The target was subunit F of the bacterial Na(+)-translocating NADH-quinone reductase.

Target sequence: MVESKKNIHELGVNYINDLLERVGFTIHEVNVDPDHHFQIYAQFKERALLIAVRTAYHPGAGTIDETMRQRLVEEARQLKAVPHFAGLSLTTSAANDSQLDNIDEEGTYEIFFSGMIAVR

Starting nanobody, numbered sequentially along the chain: QVQLVESGGGSAQPGGSLRLSCAVSGSISRISSMGWFRQAPGKQRELVARITISSGITNYADSVKGRFTISRDNGWNTVYLQSNSLKPEDSAVYYCNVWRVNLGRPTITVYWGQGTQVTVSS

A model of the two together, with the target as the first chain:
Amino acid sequence: MVESKKNIHELGVNYINDLLERVGFTIHEVNVDPDHHFQIYAQFKERALLIAVRTAYHPGAGTIDETMRQRLVEEARQLKAVPHFAGLSLTTSAANDSQLDNIDEEGTYEIFFSGMIAVR
Amino acid sequence: QVQLVESGGGSAQPGGSLRLSCAVSGSISRISSMGWFRQAPGKQRELVARITISSGITNYADSVKGRFTISRDNGWNTVYLQSNSLKPEDSAVYYCNVWRVNLGRPTITVYWGQGTQVTVSS
């Protein structure tokens, strides 16, 4: 059995990393530590983004607390990057109509992600 | 469909080495990360090492840092775990793990291998 809370955090970070690379960002840093205020530092042309990624099981969504938000904003200022937040929801009811009864060990996770938001 | 075949398990003496391999076949596009987990009798399955395919970033369990190295081939079809300085505590079934991302659906699919036994004599 895989520890679900750390795994869904890493799944969410990995998903956003893949998304950014496929739309043309260069990834400078990825941090999978959920206690770190950012998870991805990325660049597209002259615009740099510092991104906090948080993930929860549906019907919840990832959230960022005020302390982490403040740390994210301050480090983004130091790096001359724009702070962003990506909150994701995951569900284990597979959109692909999985035949597996034990989806905790193997299966498809549907992702709900409505976009990154700039943080102030 | 993704299919995973582990190999390289077996017996070792303390201080010895084993190299585990996981061959990935089938629909190998969009593989996002590959990793190794292990499960000893009576314990929960735990992460050993993971590597992201695009960024090459690795993560290791504290218990194996400095002793184990995860790597992949240039074709992204095989992931390896070089397991050095083996201890009896490393005895477990080792499972290959693969995540595949489909941005259009959007989904992440998790695949597991059948496992390969590693036994380090006490």

All structures and binding outcomes described here were predicted by computation rather than measured.

The first mutant carried T107L in CDR3, where threonine lay against target strand residues T108, Y109 and E110. Relative to the starting design, the initial baseline, the mutation was predicted to impair binding. No reliable pose emerged for the mutant. A small, polar side chain may have suited this partly polar strand better than leucine.

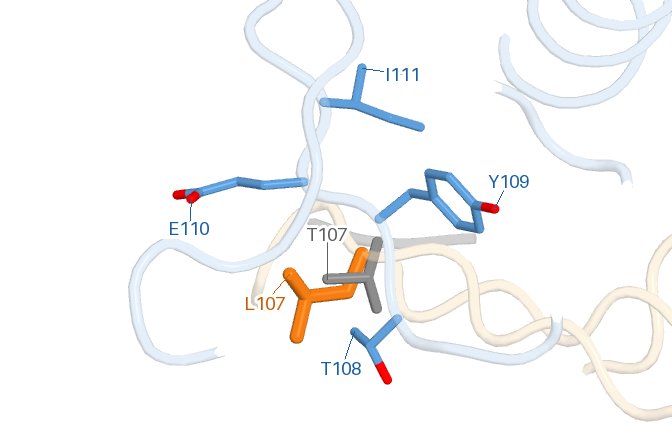
T107L is shown near target T108, Y109, E110 and I111, with the old side chain gray, the new one orange and target residues blue. In every panel, a dashed line is a polar contact in that particular model; the text goes by what most predictions agree on, which may be fewer bonds.

T109W replaced a CDR3 threonine that packed against target T108 and hydrogen-bonded to it. The modelled interface deteriorated, and the nanobody could not be placed with confidence. The large indole ring was perhaps hard to accommodate beside the target strand.

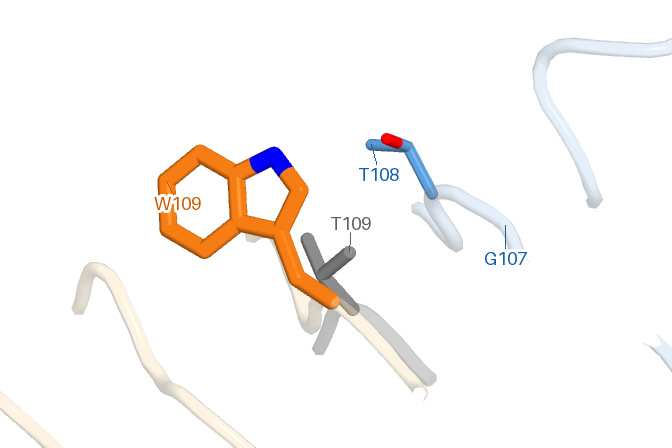
T109W is shown beside target G107 and T108.

T107V and V110I were introduced together. Binder T107 contacted target residues 108 to 110, while binder V110 packed against target Y109 and shared a backbone hydrogen bond with target G107. Predicted binding was reduced, and the pose became uncertain. Although both mutations were conservative, the lost hydroxyl at 107, the added carbon at 110, or both could have been responsible.

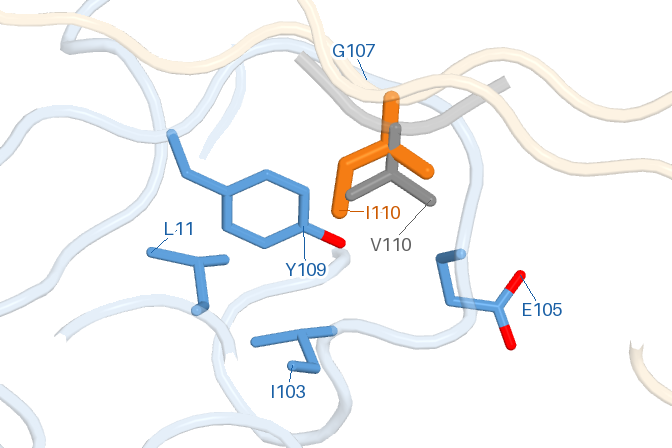
V110I is shown with target L11, I103, E105, G107 and Y109.

Another pair, T109H and V110Y, altered the binder residues that hydrogen-bonded to target T108 and G107, respectively. This mutant was expected to reduce affinity. Without a dependable pose its contacts could not be assigned, but either ring might have crowded the place where CDR3 paired with the target strand.

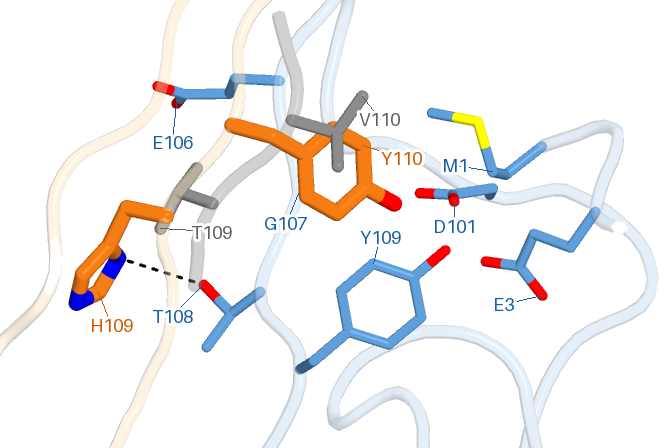
V110Y and T109H are shown with target M1, E3, D101, E106, G107, T108 and Y109.

S55D changed a CDR2 serine that grazed target N17 and E21, and the accompanying V110P changed the valine bonded to the backbone of target G107. The pair was predicted to weaken binding, and no convincing complex was obtained. Proline has no amide hydrogen to donate in strand pairing, and aspartate could have repelled target E21, but the two effects could not be separated.

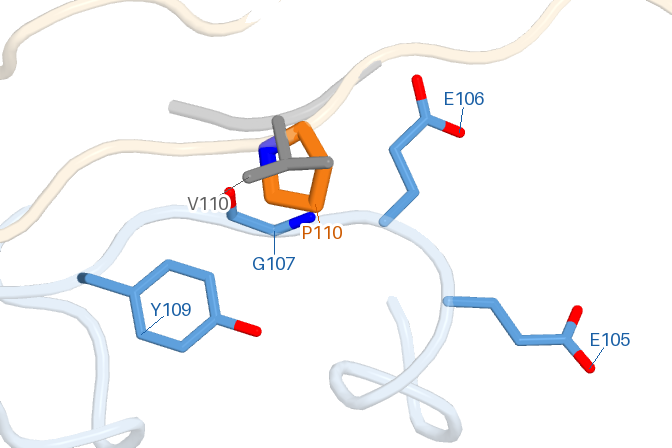
V110P is shown near target E105, E106, G107 and Y109, with the mutant superimposed on the earlier pose.

In W99R, the residue replaced was a CDR3 tryptophan resting on E10, L11 and N14 of a target helix. Predicted binding was reduced, with the nanobody's position left in doubt. Arginine might have paired with target E10, but it was probably a poor substitute for an aromatic ring against target L11.

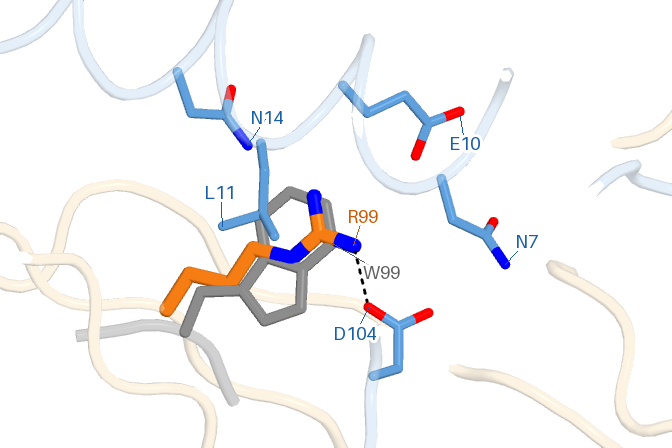
W99R is shown with target N7, E10, L11, N14 and D104.

T52F changed a CDR2 threonine that made only glancing contact with target N14. The modelled interface improved greatly, and this mutant became the baseline. The phenylalanine packed against target N14, N17, V30 and V32. Binder S33 gained a hydrogen bond to target N14, binder N59 gained one to the backbone of target V30, and binder I57 reached target E29, although CDR3 lost some packing. The ring probably filled an underused space between the target's helix and strand, settling its neighbors into place.

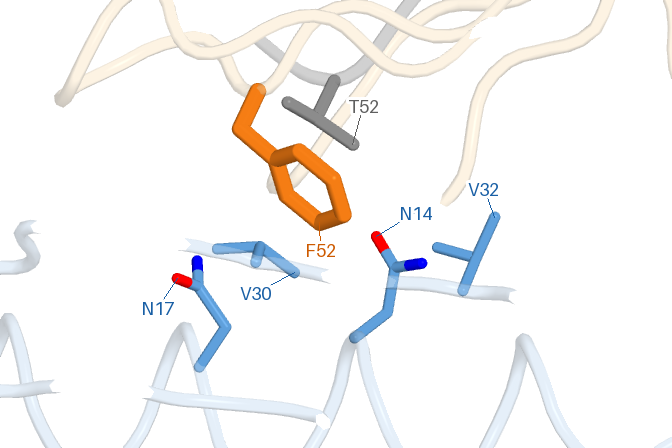
T52F is shown among target N14, N17, V30 and V32.

On this background, S33R replaced the CDR1 serine that now hydrogen-bonded to target N14. The mutation was predicted to impair binding severely. Arginine formed a salt bridge with target E10, but the bond to N14 disappeared, and binder F52 and N59 both lost contact with target V32. The long side chain apparently disturbed the CDR2 patch, a cost that the new charge pair did not repay.

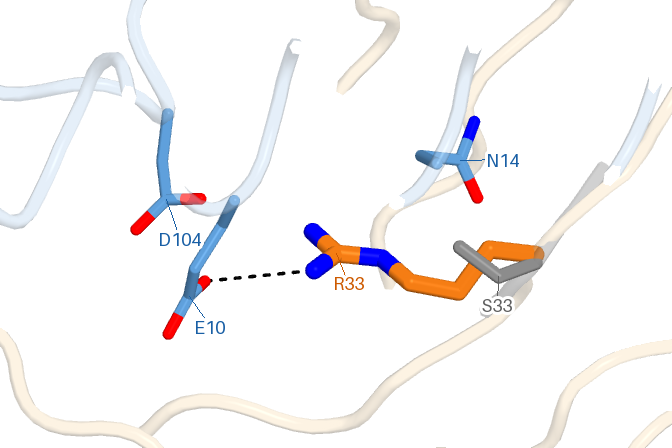
S33R is shown with target E10, N14 and D104.

L103V shortened a CDR3 leucine that lay on target Y15, L19 and R22. It was expected to enhance affinity and was carried forward with T52F. The valine itself made no persistent contact with the target. Elsewhere, binder S32 gained packing and a hydrogen bond at target N14, and binder I108 regained target Y15, while some other CDR3 contacts were lost. A small shift in the loops may have helped, but the contacts offered no clear explanation.

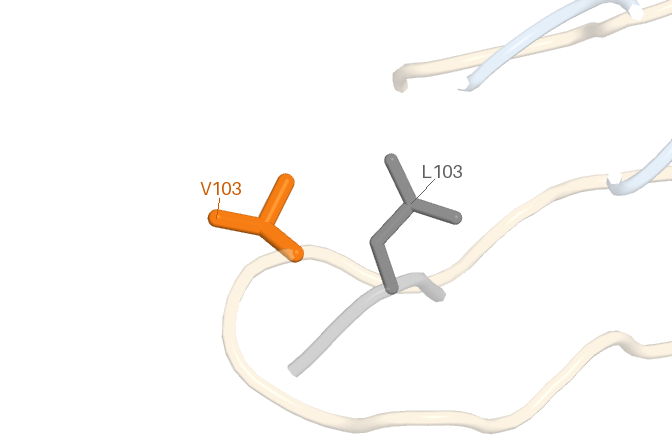
L103V is shown with the old binder superimposed on the new pose and no target residue near enough to be drawn.

V101R placed a positive charge where a CDR3 valine had packed against target Y15 and D18. The modelled interface deteriorated sharply. Arginine made a salt bridge with target D18, but it left Y15 and came close to the like charge of target R22, while binder S32 lost its hold on target N14. A compact nonpolar residue seemed better suited to this helix surface, where acidic and basic groups lay close together.

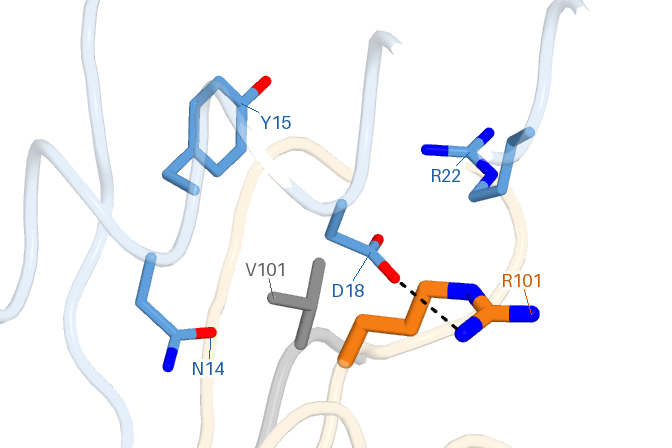
V101R is shown with target N14, Y15, D18 and R22.

T109Y returned to the binder threonine that hydrogen-bonded to target T108. Predicted binding was greatly reduced. Tyrosine packed against T108 without that bond. Binder R105 gained a salt bridge to target E110, but binder R50 lost one to target E10, and binder S32 again lost its contacts with target N14. Together with the tryptophan result, this suggested that a bulky ring here shifted the nanobody's fit well beyond the mutated site.

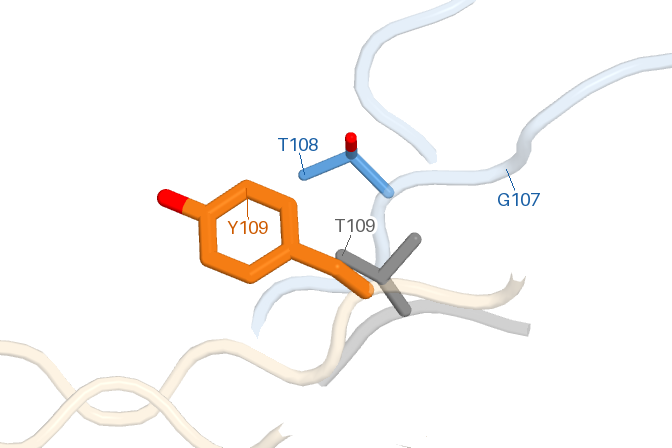
T109Y is shown beside target G107 and T108.

W99F and P106A were combined in CDR3. In the baseline, the tryptophan packed against target L11 and N14, and the proline shared a backbone hydrogen bond with target I111. The pair was predicted to strengthen binding, and both mutations joined the baseline. Phenylalanine contacted target E10 as well as L11 and N14, and alanine preserved the backbone bond. Binder V101 gained contact with target N14, and binder V103 with target D18 and L19, although a few contacts elsewhere were lost. A smaller ring, a more flexible loop, or both may have let CDR3 settle against the helix.

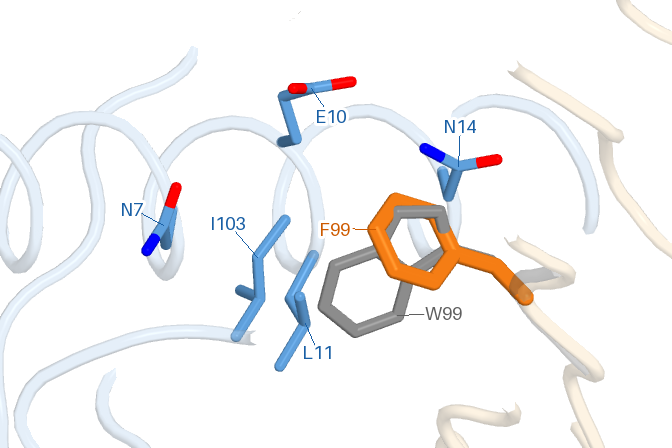
W99F is shown with target N7, E10, L11, N14 and I103.

G104S added a side chain to a CDR3 glycine that only brushed target R22. Predicted binding was essentially unchanged, so glycine was retained. Serine hydrogen-bonded to R22, while binder S32 lost its packing against target N14. A bond at the edge of the interface probably gained little, because water could satisfy the same groups.

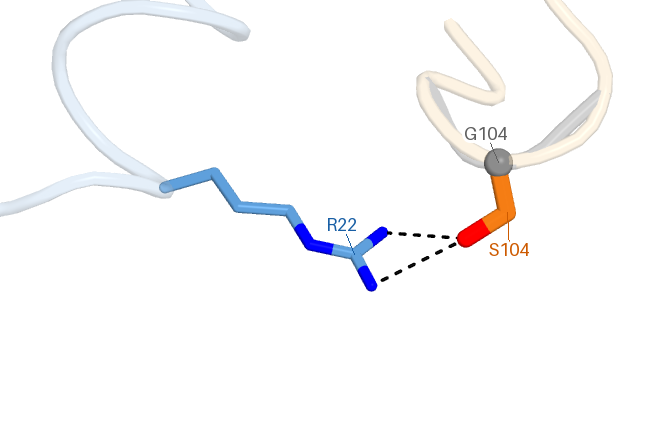
G104S is shown beside target R22.

V103L restored the original leucine in place of a valine that by now touched target D18, L19 and R22. The modelled interface neither improved nor deteriorated appreciably, and the baseline kept valine. Leucine packed against target Y15, L19 and R22, as it had at the start. Either residue evidently fitted, so the earlier advantage of valine may have depended on the surrounding loop, which had since acquired W99F and P106A.

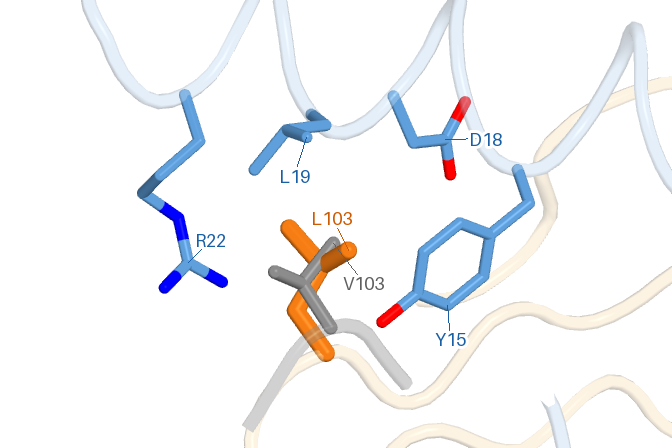
V103L is shown with target Y15, D18, L19 and R22.

T109A removed the binder hydroxyl that hydrogen-bonded to target T108. Predicted binding stayed about the same, and the mutation was not adopted. Alanine made only light contact with target G107 and T108, and binder S32 and T107 lost some packing. The hydrogen bond thus appeared dispensable, which pointed to bulk as the likelier problem with tryptophan and tyrosine at this position.

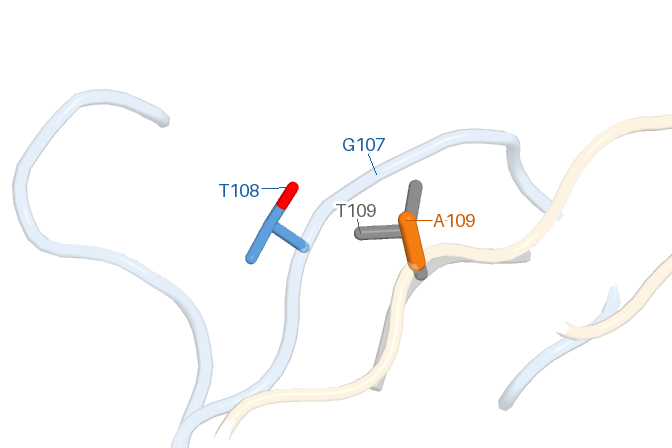
T109A is shown beside target G107 and T108.

The best design overall carried T52F, W99F, L103V and P106A. Its interface was modelled with confidence, and its predicted binding was greatly improved over that of the starting nanobody.

Final sequence: QVQLVESGGGSAQPGGSLRLSCAVSGSISRISSMGWFRQAPGKQRELVARIFISSGITNYADSVKGRFTISRDNGWNTVYLQSNSLKPEDSAVYYCNVFRVNVGRATITVYWGQGTQVTVSS

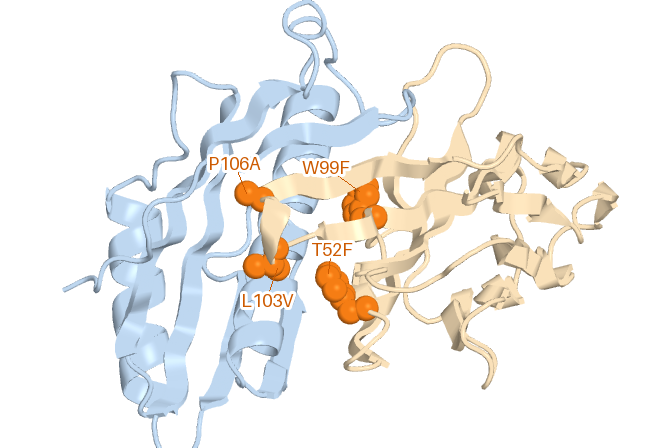
The final complex is shown with the target pale blue, the binder pale orange and the side chains that differ from the start as orange spheres.

The predictions favored a binder that covered the target helix from E10 to R22 and gripped the strands beside it. On one side, phenylalanine at binder position 52 gave the largest gain by reaching target N14, N17, V30 and V32, supported by binder I57 and N59. The helix itself was best matched by an aromatic residue at binder position 99, a compact nonpolar one at 101, and valine or leucine at 103. Binder serines 32 and 33 supplied hydrogen bonds to target N14, and binder R50 paired with target E10.

On the other side, binder positions 106, 108 and 110 made backbone hydrogen bonds with target I111, Y109 and G107. Here the predictions favored threonine at binder position 107 and a small residue, threonine or alanine, at 109. They gave no reason to replace binder V110, although it was only ever mutated alongside another residue. They disfavored large rings at 109 and arginine at 33, 99 or 101, even where it formed a salt bridge. For this target, close packing and an undisturbed strand pairing appeared to matter more than added charge pairs or peripheral hydrogen bonds.